A binder for this bacterial PilZ domain-containing protein has to cover a largely greasy surface, where aliphatic and aromatic side chains from helices and strands lie beside a few acidic groups. The problem is to bury that surface closely while finding partners, or water, for the polar atoms around it. Every structure here, and every gain, loss or tie in binding, is a computational estimate rather than a measurement.

Target sequence: MKFPVTATREHQGKTLSIDCDQETLSLFDATGQRLCILTWGTLIEHMLSVDEDARFAHSRVHPRAPLAIKVHCTTTDGKHFDSLTGGIGGGGLFIESSAPLAPGTDLKIEFALPDRPSQKFETRAKVAWTRSKPERYLLFPGMGIQFTDIDPEAQARLIDLVASLNRTRATA

Starting binder, a 68-residue helical miniprotein: DLEKVMRKFVEEMDPEHFPEAERKMKEALEKMKNASDAEERRISLEFVQELIAIQPDKPIELILKYQQ

Backbone model:
Amino acid sequence: MKFPVTATREHQGKTLSIDCDQETLSLFDATGQRLCILTWGTLIEHMLSVDEDARFAHSRVHPRAPLAIKVHCTTTDGKHFDSLTGGIGGGGLFIESSAPLAPGTDLKIEFALPDRPSQKFETRAKVAWTRSKPERYLLFPGMGIQFTDIDPEAQARLIDLVASLNRTRATA
Amino acid sequence: DLEKVMRKFVEEMDPEHFPEAERKMKEALEKMKNASDAEERRISLEFVQELIAIQPDKPIELILKYQQ
């Protein structure tokens, strides 16, 4: 696809072309002459070769996996809402929201894992923290939820699923 | 590593675009779950194209910064 360059004064009037099949990026002048071409791999290497401090999420007892599933939430005052997770683990999950609940809010949470949709997890939980800034690649606002009374057998199954998902990604 | 690159593009967006940009990033990461390394690179470049469609000036400025 071709994109006009309008915001960068140095390159104003040029065209950026991205070819996803060839994995190339090309810059053309106003006459249509190709000024440069580079591969996406080269651009990736340049962006990664600049020193960047990696930031971790805070340490956790239970690892999480980036799994988006529907959760049904109920507040203690009886309000119901559905949301999507941005990550799930044995100790809790992250719910994406542009209007997260306050820390300390109690919830009842119900969800099913996609491999066993007939097997529901139901647990009480508490909002542990909210996110208003990006952390790692998760830039969306939301809230971190800690399970408070998850059944130990259900928790073990969730831990096993998360470990399996993480191993599959690591061994690819 | 690709996730770091994709995050740089999302972080360049103006905040009003973060919800849509993050949704696009999650869609791309889901596609990558069963992808080869070459497919992951292609998916990440398609993701960048989608961000340019949302807000052209910021992703393009980032590309041109590192092209030099």

Each design mutates the template, the best binder so far, and replaces it only if predicted to bind better. Residues belong to the binder unless assigned to the target.

## Design 1: L45I/E61N

L45, in helix 3, packs against target I18, C20, E23 and W40, while E61 in helix 4 grazes target A7 and T8. With L45I/E61N, predicted binding drops sharply. No reliable pose emerges. Isoleucine branches closer to the backbone and may fit leucine's space poorly, though E61N could contribute.

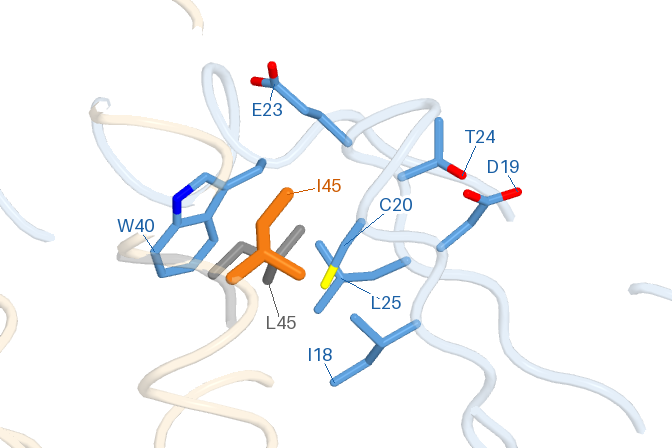
L45I near target I18, C20, E23 and W40, with the old side chain gray, the new one orange and target residues blue. These views use one predicted model apiece and draw its polar contacts as dashes; the text counts only contacts that most of the models share.

## Design 2: K8R/R42L

K8, in helix 1, lies against target M47, and R42 in helix 3 brushes target C20 and E23. For the binder carrying K8R/R42L, modelled association is strongly disfavored relative to the template. Its placement is uncertain. Removing a positive charge beside an acidic patch may hurt, as may arginine's bulkier tip at 8.

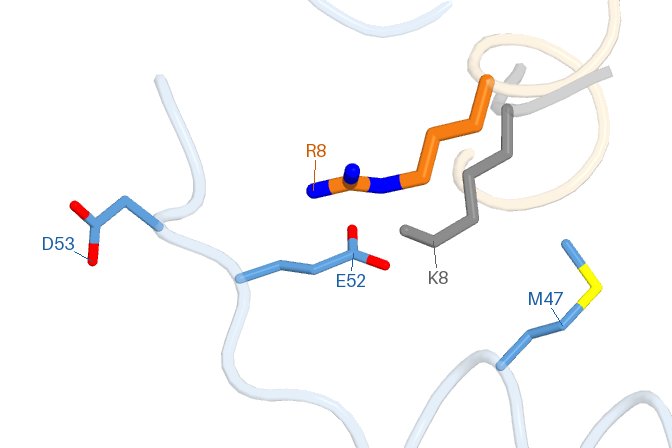
K8R near target M47, E52 and D53.

## Design 3: K33A/I60T

K33, in helix 2, makes no lasting target contact, whereas I60 in helix 4 covers target V5 and L16. As for K33A/I60T, the binder is predicted to bind much worse. It finds no dependable pose, plausibly because threonine brings a hydroxyl onto a nonpolar strand surface.

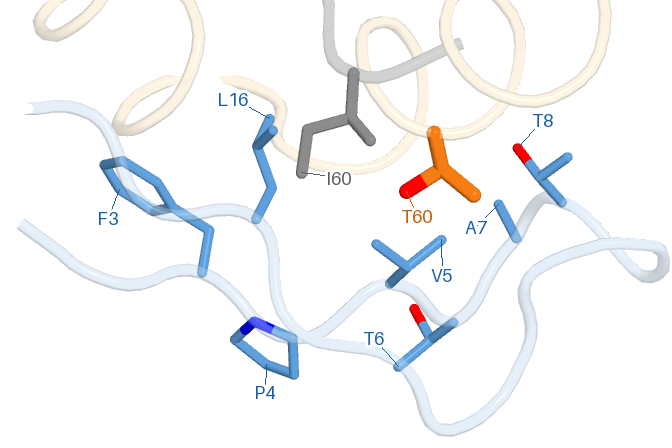
I60T near target F3, V5 and L16.

## Design 4: Q49E/I52T

In helix 3, Q49 rests on target M1, F3, I18 and C20, and I52 on target F3. With Q49E/I52T, binding rises in the model, and this becomes the template. The pose shifts. E49 keeps glutamine's contacts and adds a hydrogen bond to the target M1 backbone, while T52 still meets target F3. That bond may explain the gain, but neither mutation is tested alone.

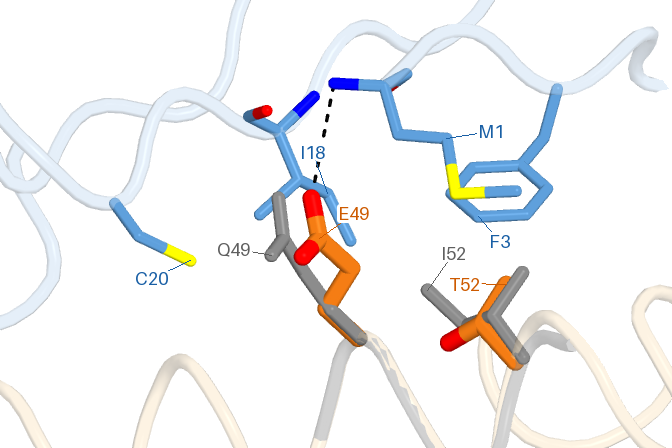
Q49E/I52T near target M1, F3, I18 and C20.

## Design 5: L45N/E49D

L45 sits by target I18 and W40, and E49 bonds to the target M1 backbone. For L45N/E49D, predicted association falls far below the template's. No convincing complex forms. Asparagine puts an amide in a greasy spot, and aspartate may be too short to preserve the bond.

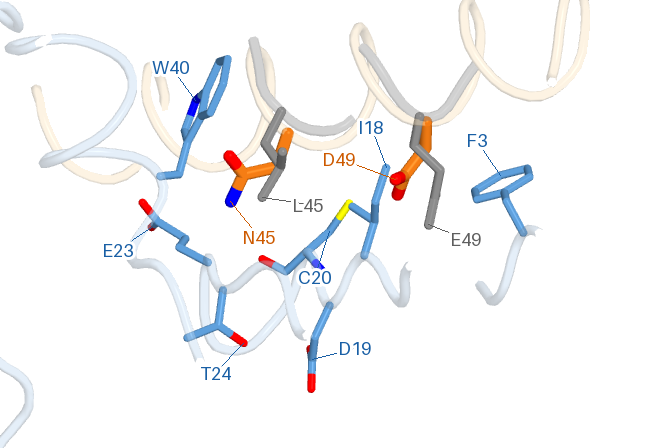
L45N/E49D near target F3, I18, C20 and W40.

## Design 6: E3H/R41G

E3, in helix 1, has no steady target partner. R41, in helix 3, forms a salt bridge with target E23 and packs on target W40, I44 and F140. As for E3H/R41G, the binder is expected to bind about as well as before. H3 stays uninvolved, and G41 retains just the backbone hydrogen bond to target W40. The arginine side chain therefore seems dispensable.

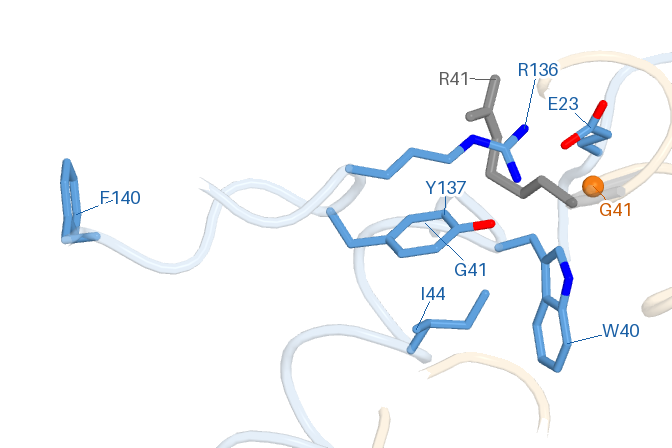
R41G near target E23, W40, I44 and F140.

## Design 7: D1E/Q67L

D1, at the N-terminus, makes a backbone hydrogen bond with target Y137, and Q67 in helix 4 touches target L38. With D1E/Q67L, modelled binding holds steady. E1 merely packs on target Y137, L67 reaches target C36 as well as L38, and Y66 loses its backbone bond to target H46. Added packing may offset the lost bonds.

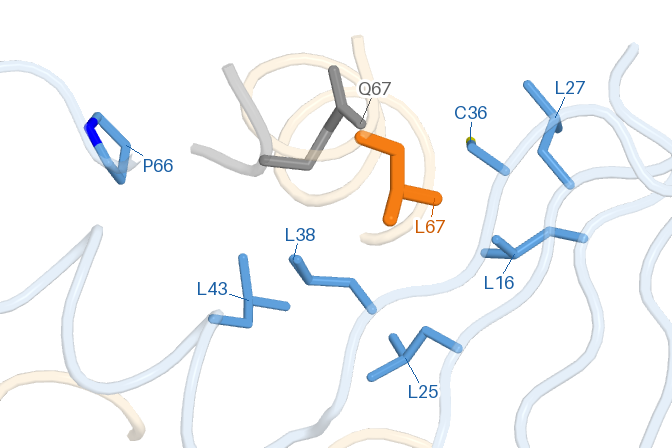
Q67L near target L27, C36 and L38.

## Design 8: D57G/K65L

In helix 4, D57 contacts target A7 and K65 skims target R169. For D57G/K65L, computed association is heavily disfavored. The pose is no longer trustworthy. Such light contacts hardly explain this, though glycine's flexibility could loosen the helix.

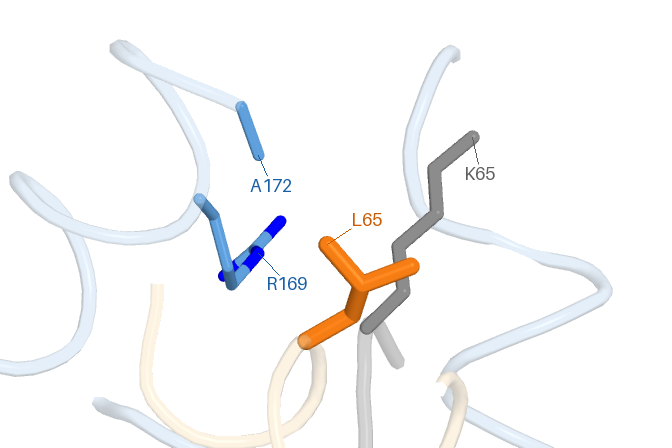
K65L near target R169 and A172.

## Design 9: M32F/Q67M

M32, in helix 2, has no stable target contact, and Q67 lies on target L38. As for M32F/Q67M, the binder ends up binding better in the prediction and becomes the template. F32 stays off the interface, M67 keeps the target L38 contact, L64 picks up target V5, and D57 lets go of target A7. Flexible, nonpolar methionine may suit this leucine-rich patch, or F32 may help within the binder's fold.

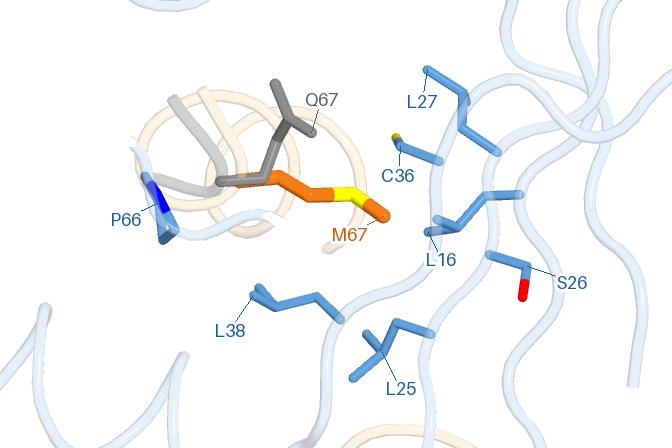
Q67M near target L25, L27, C36 and L38.

## Design 10: K4R/K8M

K4 and K8, in helix 1, lean on target L48 and M47, respectively. With K4R/K8M, predicted binding is essentially unchanged. Both contacts persist, suggesting that they rely on the side chains' nonpolar stems and that position 8 needs no charge.

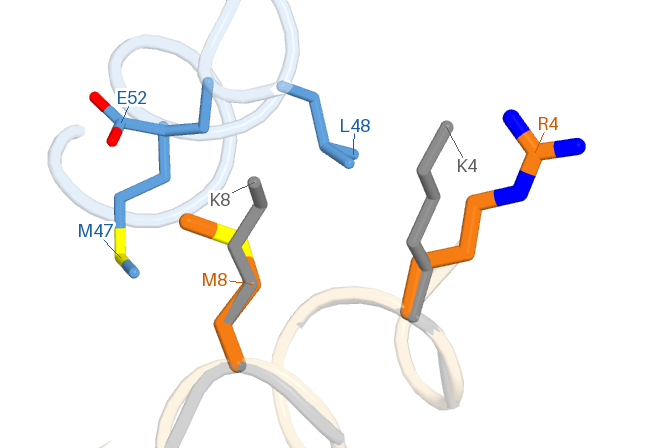
K4R/K8M near target M47, L48 and E52.

## Design 11: K8M/A53I/I60V

K8 meets target M47, A53 in helix 3 scarcely reaches target M1 and F3, and I60 covers target F3, V5 and L16. For K8M/A53I/I60V, modelled association is on par with the template. I53 now packs on target M1 and F3, while M8 and V60 keep their predecessors' partners. Valine resembles threonine in shape, so its acceptance hints that polarity was the trouble in design 3.

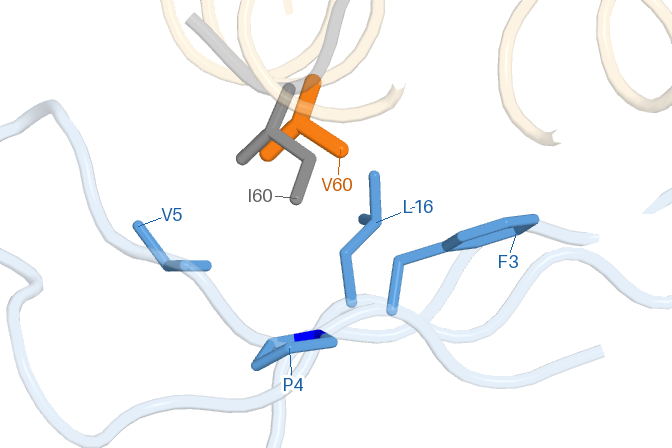
I60V near target F3, V5 and L16.

## Design 12: D1Y/K65E

In this template, D1 only grazes target L48 and Y137, and K65 has no consistent partner. As for D1Y/K65E, the binder is predicted to bind far worse. Y1 packs on target L48 and E65 remains unengaged, so the contacts do not account for the loss. Both designs that replace K65 fare badly, which casts suspicion on losing that lysine.

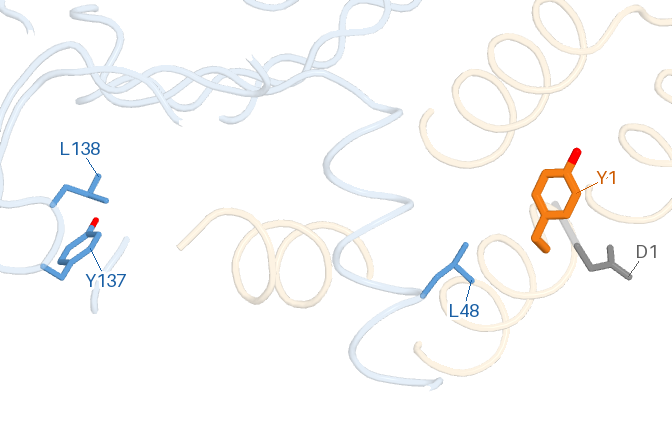
D1Y near target L48, Y137 and L138.

## Design 13: D1S/A53I/E61A

All these positions touch lightly: D1 at target L48 and Y137, A53 at target M1 and F3, and E61 at target T8. With D1S/A53I/E61A, computed binding rises, giving a new template. I53 packs on target M1 and F3, S1 and A61 remain peripheral, and L64 gains target T8. Extra nonpolar burial may help, as may shedding acidic groups. A53I also appeared in the neutral design 11, so it cannot claim the credit alone.

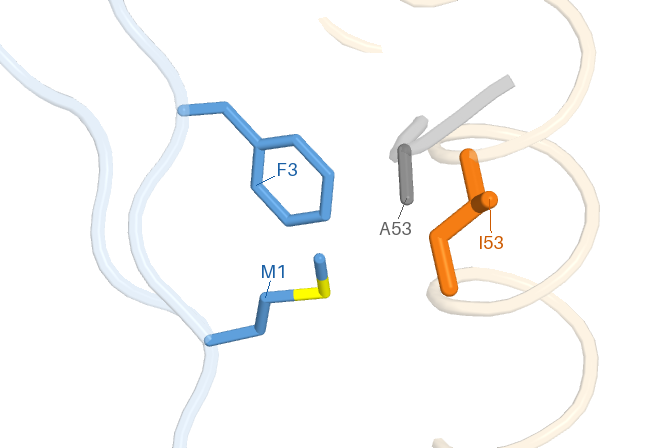
A53I near target M1 and F3.

## Design 14: L62R/L64I/Y66N

In helix 4, L62 touches target M47, and L64 target V5, T8, H11 and L27. Y66 lies against target L43, H46, M47 and V50, with a backbone bond to H46. For L62R/L64I/Y66N, predicted association is strongly disfavored. No reliable pose remains. Adding a charge, moving a branch and removing a ring probably spoil the nonpolar fit.

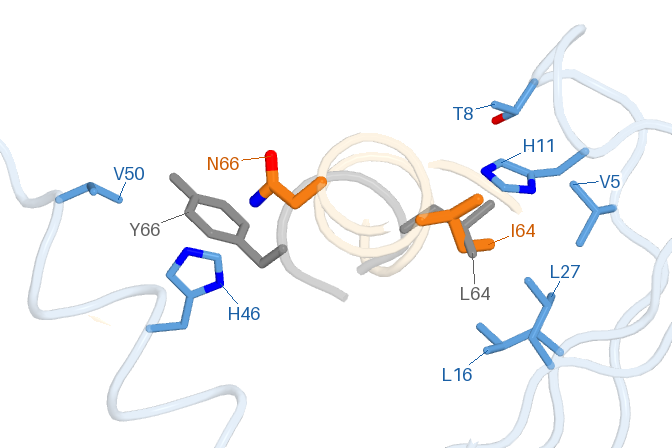
Y66N/L64I near target V5, H11, L27, H46 and V50.

## Design 15: E49I/Y66F/Q68L

E49 bonds to target M1, Y66 rests by target H46 and V50, and the terminal Q68 brushes target H11 and H46. As for E49I/Y66F/Q68L, the binder is expected to bind much worse. Its position is unresolved. Each mutation removes a polar group, and isoleucine cannot make glutamate's side-chain hydrogen bond, a plausible cause.

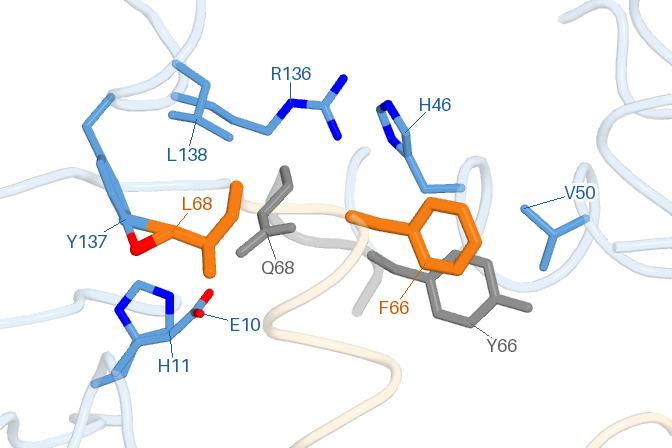
Y66F/Q68L near target H11, H46 and V50.

## Design 16: R41L/I53F/I63Y

R41 pairs with target E23, I53 covers target M1 and F3, and I63 in helix 4 nestles among target L16, L25 and L43. With R41L/I53F/I63Y, modelled binding drops. L41 keeps the backbone bond to target W40, and R42 takes over the salt bridge. F53 loses target F3, Y63 trades target L43 for I18, and L62 leaves target M47. Since position 41 tolerated glycine, oversized rings seem the likelier cause.

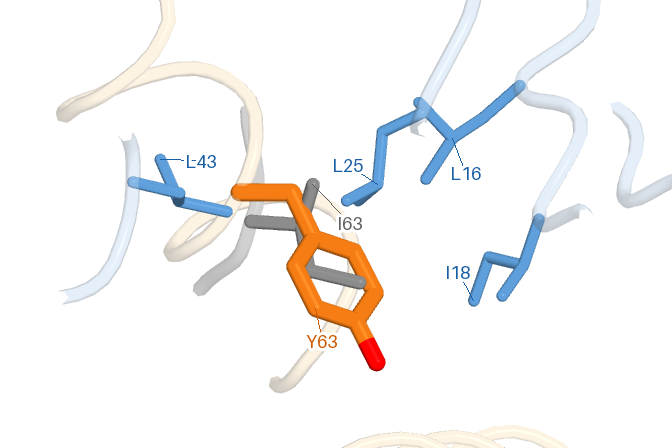
I63Y near target L16, I18, L25 and L43.

## Design 17: I53Y/M67V

I53 packs on target M1 and F3, and M67 on target L25 and L38. For I53Y/M67V, computed association falls far short of the template's. No credible pose is found. Tyrosine may crowd position 53, while valine may lack the reach of glutamine, leucine or methionine at 67.

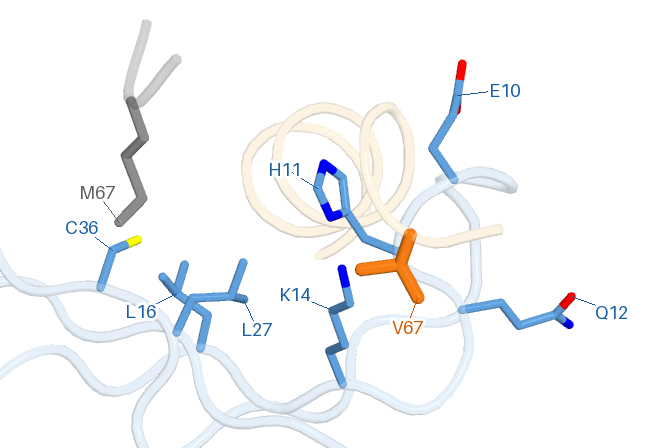
M67V near target L16, L27 and C36.

## Design 18: F9V/I63Y

F9, in helix 1, contacts target W40 and M47, and I63 contacts target L16, L25 and L43. As for F9V/I63Y, the binder ends up binding far worse in the model. It has no well-defined placement. Valine probably leaves a gap beside the tryptophan, compounding any crowding from Y63.

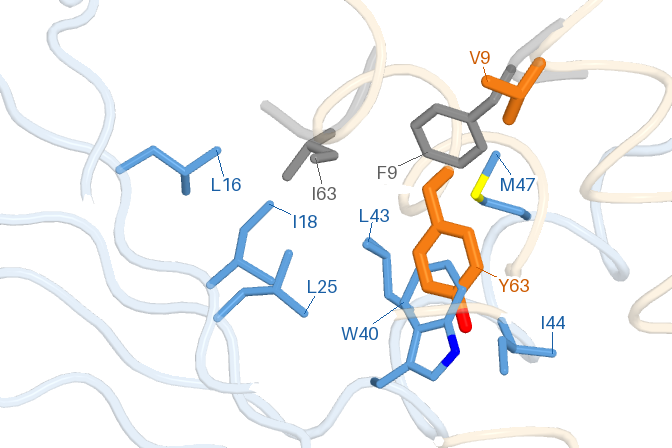
I63Y/F9V near target L16, L25, W40 and M47.

## What the target asks of a binder

Design 13 is the best overall, carrying D1S/M32F/Q49E/I52T/A53I/E61A/Q67M. It has a confidently modelled interface and is predicted to bind far better than the starting binder.

Final sequence: SLEKVMRKFVEEMDPEHFPEAERKMKEALEKFKNASDAEERRISLEFVEELTIIQPDKPIALILKYMQ

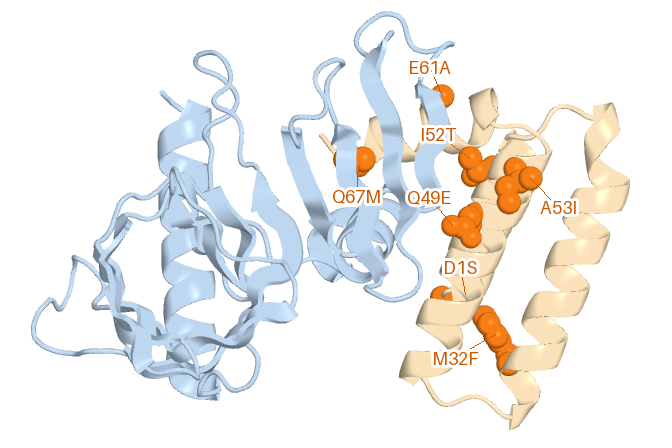
The final complex, with the target pale blue, the binder pale orange and side chains that differ from the start as orange spheres.

The predictions favor a well-fitted nonpolar center, although mutations made in groups leave individual roles inferred. V5, F9, L45 and V48 surround target W40. I60, I63, L64 and M67 cover the target's strands, while L62 and Y66 meet the helix bearing target M47. Favored choices are an aromatic ring at 9, leucine at 45, isoleucine or valine at 60, isoleucine at 53 and 63, and methionine at 67.

Polar groups appear useful in particular places: glutamate at 49 reaching the target M1 backbone, S44 bonding to target W40, and R42 pairing with target D21. The side chains at 4, 8 and 41 allow some latitude. The predictions argue against aromatic rings at 53 or 63, polar replacements at 45, 60 or 62, and shorter side chains at 9, 49, 66 or 67. They also suggest caution in replacing D57 or K65, however modest their contacts look.